# Shaping an Antibody Fv Against a Halorubrum HTH Protein

An arginine projects from the first helix of the target, an HTH domain-containing protein from Halorubrum, into the antibody's VL loops. Elsewhere, VL meets a helix rich in charged residues, while VH covers a largely hydrophobic surface. Every structure and binding outcome here is computed, not measured.

Target sequence: MSDTRQNFLTVLTSIAVWTEEQRRGFTVSELAEHTYGVSERTVRRCVRDLQQDGFVKKREDGLYYPLMTIQPSIFHP

Starting design: VH: QVQLQQSGAELVKPGASVKLSCTPSGFVFNVPFMQWVKQRPEQGLEWIGRIAPNFGIIKYDPKFQGKATITADTSSNTAYLQLSSLTSEDTAVYYCASSDLKNLNLFALAYWGQGTTVTVSS VL: DIEMTQSPSSLGVSVGEKVTMSCKSSQNLSGSDGLDIFLAWYQQKPGQSPKLLIYWIDYRHSGVPDRFTGTGSGTDFTLTISSVKAEDLAVYYCQQSRGGLFTFGAGTKLELK

Computed backbone of the complex, before any changes:
Amino acid sequence: MSDTRQNFLTVLTSIAVWTEEQRRGFTVSELAEHTYGVSERTVRRCVRDLQQDGFVKKREDGLYYPLMTIQPSIFHP
Amino acid sequence: QVQLQQSGAELVKPGASVKLSCTPSGFVFNVPFMQWVKQRPEQGLEWIGRIAPNFGIIKYDPKFQGKATITADTSSNTAYLQLSSLTSEDTAVYYCASSDLKNLNLFALAYWGQGTTVTVSS
Amino acid sequence: DIEMTQSPSSLGVSVGEKVTMSCKSSQNLSGSDGLDIFLAWYQQKPGQSPKLLIYWIDYRHSGVPDRFTGTGSGTDFTLTISSVKAEDLAVYYCQQSRGGLFTFGAGTKLELK
Repeated sequence: MSDTRQNFLTVLTSIAVWTEEQRRGFTVSELAEHTYGVSERTVRRCVRDLQQDGFVKKREDGLYYPLMTIQPSIFHP
Repeated sequence: QVQLQQSGAELVKPGASVKLSCTPSGFVFNVPFMQWVKQRPEQGLEWIGRIAPNFGIIKYDPKFQGKATITADTSSNTAYLQLSSLTSEDTAVYYCASSDLKNLNLFALAYWGQGTTVTVSS
Repeated sequence: DIEMTQSPSSLGVSVGEKVTMSCKSSQNLSGSDGLDIFLAWYQQKPGQSPKLLIYWIDYRHSGVPDRFTGTGSGTDFTLTISSVKAEDLAVYYCQQSRGGLFTFGAGTKLELK
């Protein structure tokens, strides 16, 4: 798996863990702080892709929310 | 066992409307990100649109705006596709489909309903 | 919007033959930082719903035999069947998911010679 794909998977997993544990939306800075081995710039780009493609939404409170329940898993061998 | 159960076949007259349903089972917590796909007889697949039910956020392919209306009822865990002003061009099988949220493949359709045949007869 | 072009439209094969089919997008499907995940492949047998074969360009969905291989990047993508079995006779569709809309190709029909 490429570093770019691995980073994207790591960010997705962090969103799922955040949502389950914190039960609220996140800022890019908050998510990045809980995403080991991935820079805040990379987290921001991943969140942008997810928002552009309709899987997260930034609400009026300034926080990002997933539009569906995401379960953390390892999905590749 | 994730399943998408669709409503039965429809025989309808031109100019009428029809409302198709899709009820998921085996998904964790909420109605999944639900997508609709059209397939005319012996033709390819056409994406119609999708709904994010928890927020009521809907996106359509522009060619289906005004033809299709996608809704969901989170209390009954059911998604709907309404087709208006039916013509012979609307005769097709309509599928609902969704991603596999366990495997994080959000950009692919891992689960498909059995399809609902809509026949518009003159 | 992004158009997906599949070729050939149909292909006659013998059991055991290696098969390659093409999917091309009108726009680059890479995301941020060259992220390549926005292409999937589906198999549809007569009278059945489509089934997911490949997602993220080259990742096999659960239960898909390893004779099916996806490759490609950017605008050019390929599905390969290393040794065709009779059960592989179907229509194969590619699908892009970049830019907020999904688009299917017109399909490649695999037929027995």

Numbering is sequential along each chain. Binder residues are labelled VH or VL; all others belong to the target.

## Mutant 1

The mutations are VH Lys102→Ser + VL Leu35→Gly + VL Gly99→Asn. Beforehand, the lysine grazes Gln71, the leucine rests against Thr4, Arg5 and Phe8, and the glycine backbone hydrogen-bonds to Asp53.

This mutant is predicted to bind far worse, so the starting design stays. No reliable pose emerges. Lost leucine packing may contribute, but the three effects cannot be separated.

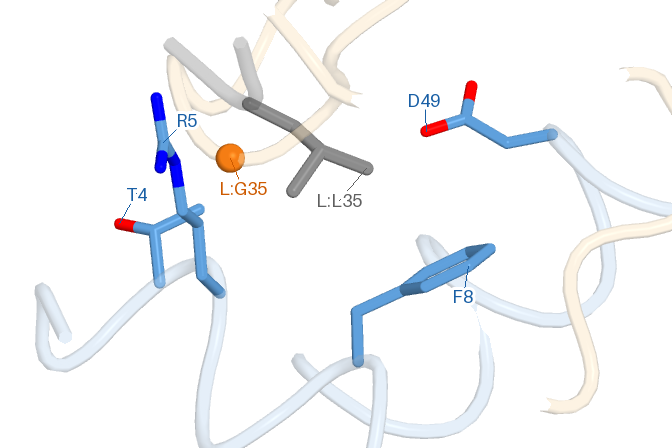
VL Leu35→Gly, overlaid on the earlier pose near Thr4, Arg5 and Phe8, with the old side chain gray, the new orange and target residues blue. The close-ups each come from a single predicted structure, whose polar contacts are dashed; the text counts only contacts that most of the models share.

## Mutant 2

In VH Ile57→Asp + VL Ser32→Asp + VL Gly34→Tyr, the original isoleucine lies against Lys57 and Leu67, the serine hydrogen-bonds to Asp49, and the glycine brushes Thr4.

Together, these mutations greatly improve predicted binding and are carried forward. VH Asp57 forms a salt bridge with Lys57 while still touching Leu67. VL Asp32 has no stable contact and VL Tyr34 only skims Thr4, so the new charge pair is a plausible, though unisolated, contributor.

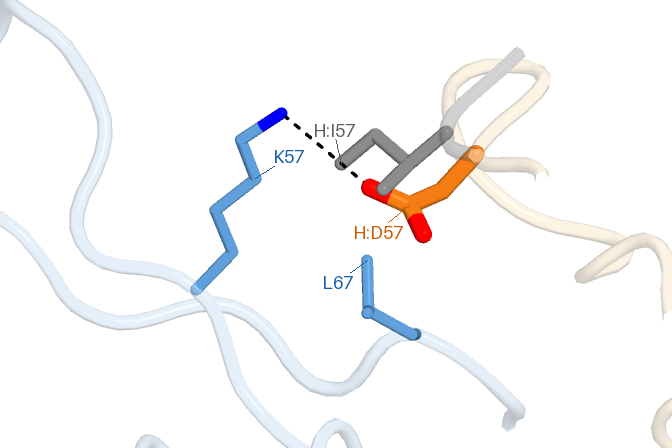
VH Ile57→Asp beside Lys57 and Leu67.

## Mutant 3

VH Leu101→Ile + VL Trp56→Met + VL Arg98→His replaces a leucine on Met68, a tryptophan against Met1, Arg5 and Leu9, and an arginine just reaching Asp53.

Put simply, the binder is expected to hold far less tightly, and the mutations are dropped. It cannot be placed with confidence. Perhaps a flexible methionine substitutes poorly for the broad tryptophan ring.

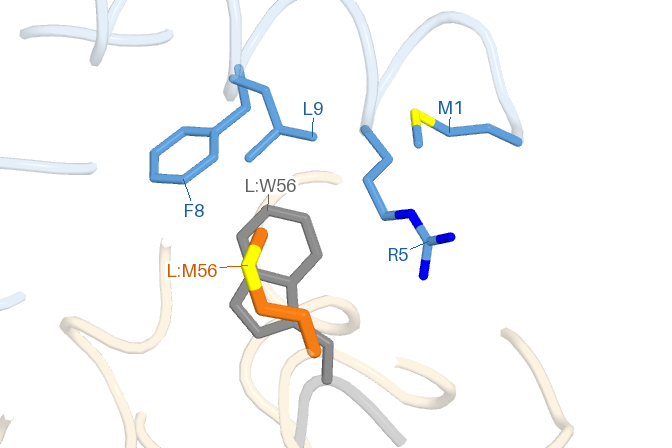
VL Trp56→Met among Met1, Arg5, Phe8 and Leu9.

## Mutant 4

VH Phe33→Ile + VH Phe107→Leu + VL Leu35→Thr alters three hydrophobic residues. The first contacts Phe55, Leu67 and Met68; the second, Phe8 and Phe55; the third, Thr4, Arg5 and Phe8.

Predicted affinity goes down, and the mutant is set aside. VH Ile33 retains only Met68, VH Leu107 retains only Phe55, and VL Thr35 trades packing for a hydrogen bond to Thr4. Collectively, the smaller side chains probably bury less nonpolar surface.

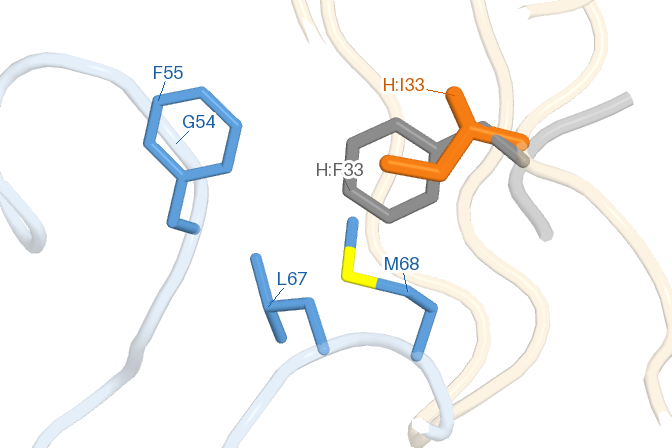
VH Phe33→Ile near Phe55, Leu67 and Met68.

## Mutant 5

VH Lys102→Ser + VL Gly99→Asn repeats part of mutant 1. The lysine now grazes Ile74, and the glycine backbone still bonds to Asp53.

The target is predicted to associate more readily with this mutant, which becomes the best design so far. VH Ser102 has no lasting contact, VL Asn99 preserves the backbone bond, and VL Arg98 regains a salt bridge with Asp53, possibly explaining the gain. This casts suspicion on VL Leu35→Gly in mutant 1, although the background differs.

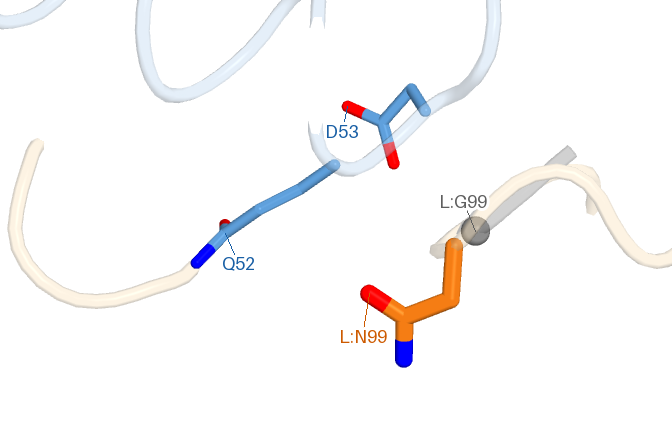
VL Gly99→Asn beside Gln52 and Asp53.

## Mutant 6

Next comes VH Lys59→Arg + VL Asp33→Glu + VL Tyr34→Leu. The lysine brushes Gly54 and the tyrosine Thr4, while the aspartate lies against Arg45, near the similarly charged Asp49.

With these mutations, computed binding is far weaker than for the best design so far, and none is kept. VL Glu33 loses Arg45, and the other replacements touch only lightly. The longer acid may fit poorly, but the contacts hardly explain so large a loss.

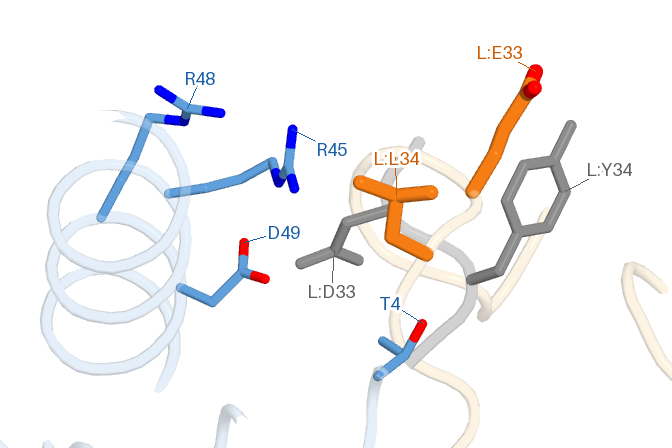
VL Asp33→Glu + VL Tyr34→Leu with Thr4, Arg45, Arg48 and Asp49.

## Mutant 7

VH Val31→Ser + VL Ser30→Gln + VL Asp33→Ser changes the same aspartate by Arg45 and Asp49, a valine skimming Met68 and Thr69, and a serine with no regular partner.

For this mutant, the modelled interface binds better, and all three mutations are retained. VL Ser33 hydrogen-bonds to Asp49 and nestles against Arg45 and Cys46. VH Ser31 makes a backbone-to-backbone hydrogen bond with Thr69, while VL Gln30 remains free. Relieved charge repulsion and the new bonds may both help.

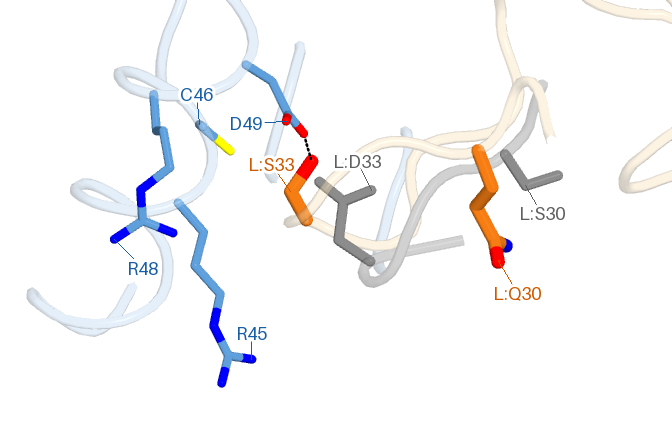
VL Asp33→Ser + VL Ser30→Gln with Arg45, Cys46, Arg48 and Asp49.

## Mutant 8

VH Phe107→Ala + VL Leu35→Gly removes a ring now lying on Asp53 and Met68, and the leucine covering Thr4, Arg5 and Phe8.

Introduced here, the pair has little effect on predicted binding and is not adopted. Both small residues scarcely reach the target, but VH Phe33 gains Phe55 and VH Pro53 gains Met68, perhaps compensating. Any need for VL Leu35 apparently depends on context.

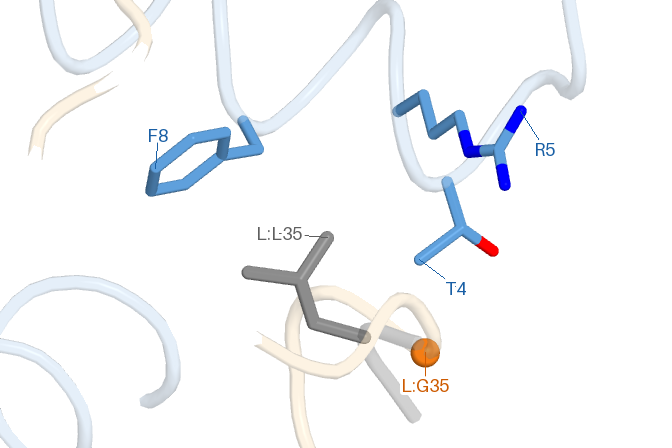
VL Leu35→Gly facing Thr4, Arg5 and Phe8.

## Mutant 9

In VH Ser31→Val + VL Ser33→Glu + VL Asn99→Ser, the outgoing residues hydrogen-bond respectively to Thr69, to Asp49, and to Gln52 and Asp53.

In short, the predicted grip is far looser, and the mutant is discarded. The Thr69 and Gln52 bonds disappear. VL Glu33 gains a salt bridge with Arg45 but gives up the side-chain bond to Asp49. Returning negative charge beside that aspartate may add to the cost.

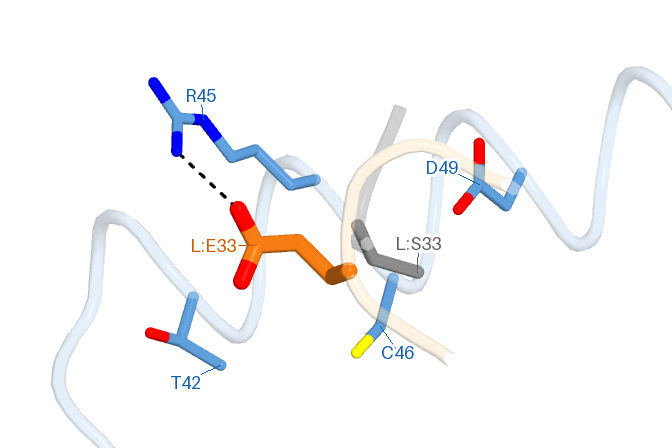
VL Ser33→Glu near Thr42, Arg45, Cys46 and Asp49.

## Mutant 10

VH Ala52→Val + VL Asp36→Gln + VL Ile57→Tyr replaces an alanine against Leu67, an aspartate salt-bridged to Arg5, and an isoleucine grazing Arg5.

Predicted affinity falls steeply, leaving the best design so far unchanged. VL Gln36 releases Arg5, VL Tyr57 remains peripheral, and VH Val52 hardly meets Leu67. The bonds from VH Asn30 and VH Ser31 to the Gln71 and Thr69 backbones also vanish, suggesting that the branched valine may displace neighbouring loops.

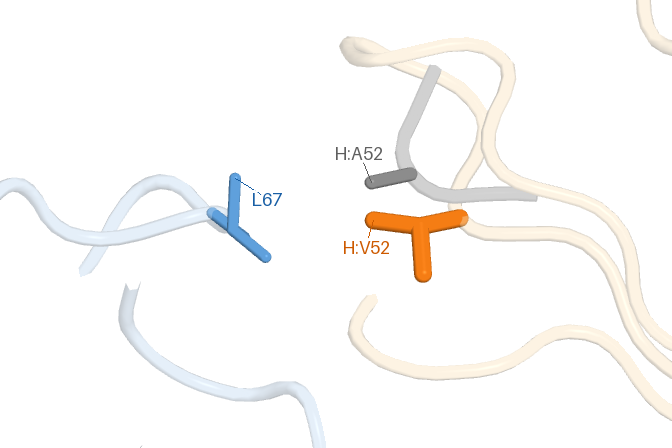
VH Ala52→Val beside Leu67.

## Mutant 11

In VH Pro32→Phe + VL Asn99→Thr, the original proline lightly touches Met68, and the asparagine bonds to Gln52 and Asp53.

The complex is expected to form far less readily, so neither mutation stays. VL Thr99 loses those bonds. VH Phe32 adds no real packing, and its neighbours lose their bonds to Thr69 and Gln71. Proline's restricted backbone may help shape this loop.

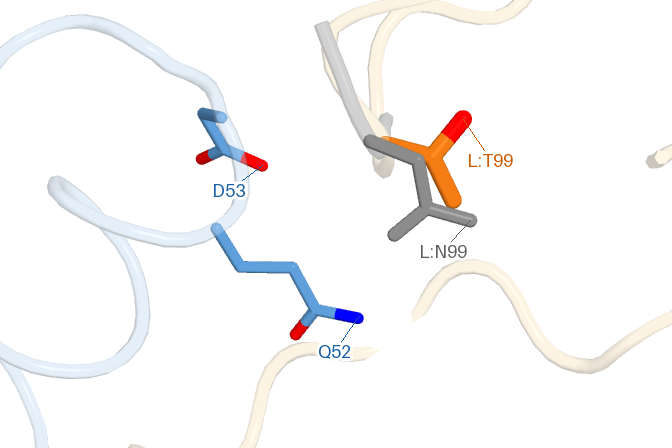
VL Asn99→Thr next to Gln52 and Asp53.

## Mutant 12

VH Ser31→Val + VH Phe33→Ser + VH Phe55→Ile exchanges the serine bonded to Thr69 and two rings that cover Leu67 and Met68.

With these in place, modelled binding is far weaker, and the mutant is rejected. VH Val31 loses its hold, VH Ser33 keeps only Met68, and VH Ile55 keeps only Leu67. Reduced hydrophobic cover and lost backbone bonding probably share responsibility.

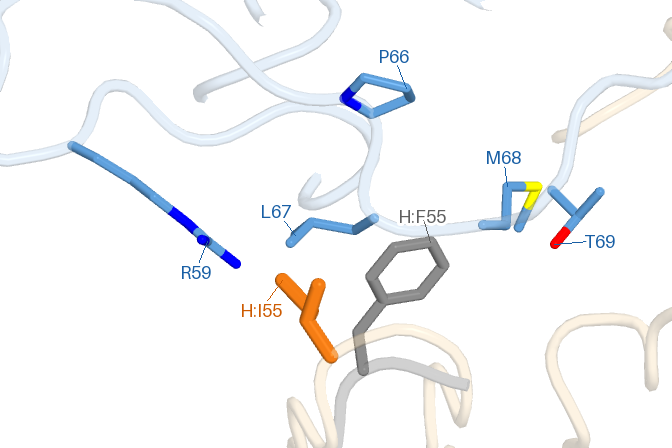
VH Phe55→Ile near Arg59, Pro66, Leu67 and Met68.

## Mutant 13

VH Ser31→Tyr + VH Leu101→Trp + VL Asn99→Tyr puts aromatics in place of the serine at Thr69, the leucine on Met68 and Ile70, and the asparagine at Gln52 and Asp53.

The resulting interface is predicted to bind far worse and is not kept. All three rings find packing partners, but hydrogen bonds to Thr69, Gln71 and Gln52 are lost, and VH Leu104 leaves Ile70. Extra bulk seems a poor substitute for these close fits.

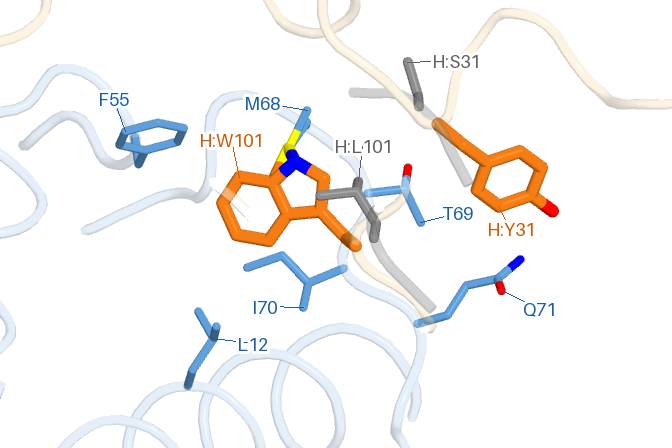
VH Leu101→Trp + VH Ser31→Tyr along Met68, Thr69, Ile70 and Gln71.

## Mutant 14

VL Asp36→Ser + VL Tyr59→Phe changes the aspartate paired with Arg5 and a tyrosine resting on Met1.

These mutations leave predicted binding essentially unaffected and are not carried forward. VL Ser36 has no stable contact, while VL Phe59 meets both Met1 and Arg5. Either the salt bridge contributes little or new contacts offset it, so its loss alone is unlikely to explain mutant 10.

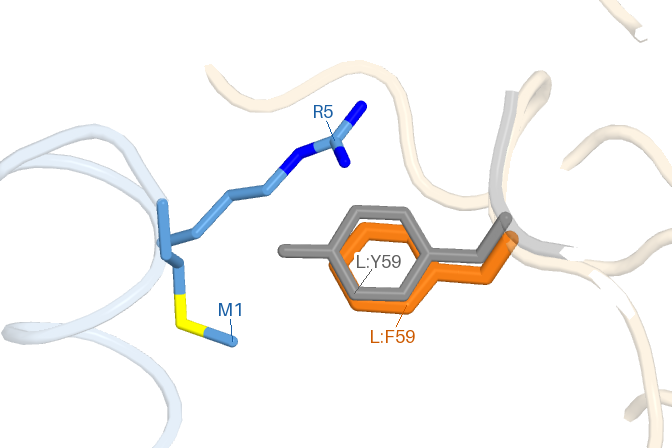
VL Tyr59→Phe beside Met1 and Arg5.

## Mutant 15

Consider VH Leu104→Tyr + VL Leu35→Gly + VL Arg98→Ser. The VH leucine sits among Leu9, Leu12 and Ile70, the VL leucine covers Thr4, Arg5 and Phe8, and the arginine forms salt bridges with Asp49 and Asp53.

The binder is predicted to stick far less tightly, and the mutations are dropped. No dependable pose is available. Since VL Leu35→Gly is tolerated in mutant 8, crowding by the tyrosine or lost charge pairing seems the likelier cause.

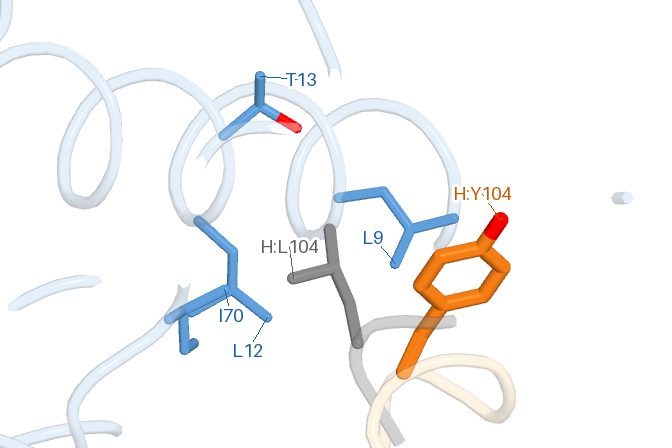
VH Leu104→Tyr, overlaid on the earlier pose among Leu9, Leu12, Thr13 and Ile70.

## Mutant 16

VH Asn54→Asp + VL Tyr59→Met replaces an asparagine brushing Thr69 and the tyrosine on Met1.

Predicted affinity stays about the same, and the best design so far stands. VH Asp54 gains a hydrogen bond to Thr69, whereas VL Met59 only skims Met1 and Arg5. A small gain and a small loss may cancel.

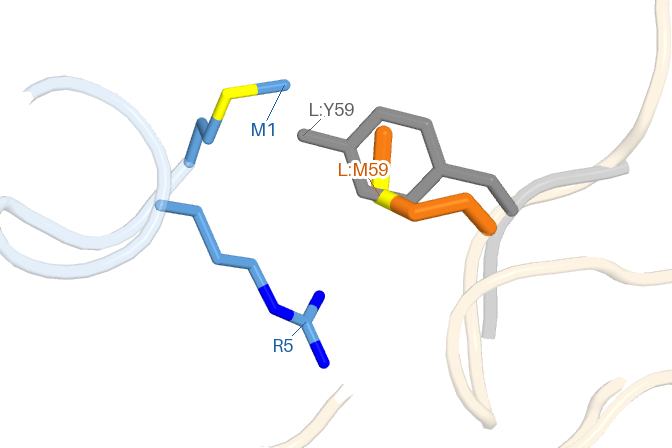
VL Tyr59→Met near Met1 and Arg5.

## What the target wants from a binder

The best design overall is mutant 7, predicted to bind far better than the start through a confidently modelled interface. It carries VH Val31→Ser + VH Ile57→Asp + VH Lys102→Ser + VL Ser30→Gln + VL Ser32→Asp + VL Asp33→Ser + VL Gly34→Tyr + VL Gly99→Asn.

Final design: VH: QVQLQQSGAELVKPGASVKLSCTPSGFVFNSPFMQWVKQRPEQGLEWIGRIAPNFGDIKYDPKFQGKATITADTSSNTAYLQLSSLTSEDTAVYYCASSDLSNLNLFALAYWGQGTTVTVSS VL: DIEMTQSPSSLGVSVGEKVTMSCKSSQNLQGDSYLDIFLAWYQQKPGQSPKLLIYWIDYRHSGVPDRFTGTGSGTDFTLTISSVKAEDLAVYYCQQSRNGLFTFGAGTKLELK

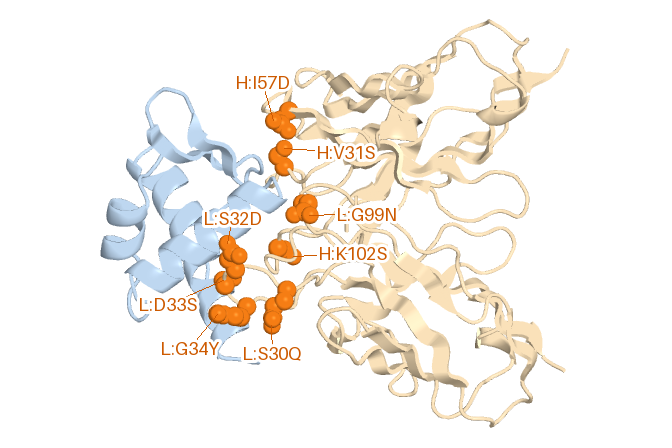
The final complex, with the target pale blue, the binder pale orange and side chains that differ from the start as orange spheres.

Because the mutations come in groups, preferences at single positions remain inferences. On VH, the predictions favor aromatic rings at positions 33 and 55 over Leu67 and Met68, with leucines at 101 and 104 around Ile70. They also favor an acid at VH 57 opposite Lys57, and a small serine at VH 31 whose backbone pairs with Thr69.

On VL, they favor a neutral serine at position 33 beside Asp49, arginine at 98 bridging Asp49 and Asp53, asparagine at 99 bonding to Gln52, and tryptophan at 56 against Arg5 and Leu9. VH 54 and 107 and VL 35, 36 and 59 tolerate change in some combinations.

The predictions argue against an acid at VL 33, smaller side chains over Leu67 and Met68, and added bulk at VH 31, 32, 52 or 104. Every mutant seen to lose the backbone bond between VH Ser31 and Thr69 is predicted to bind far worse, which makes that bond worth preserving.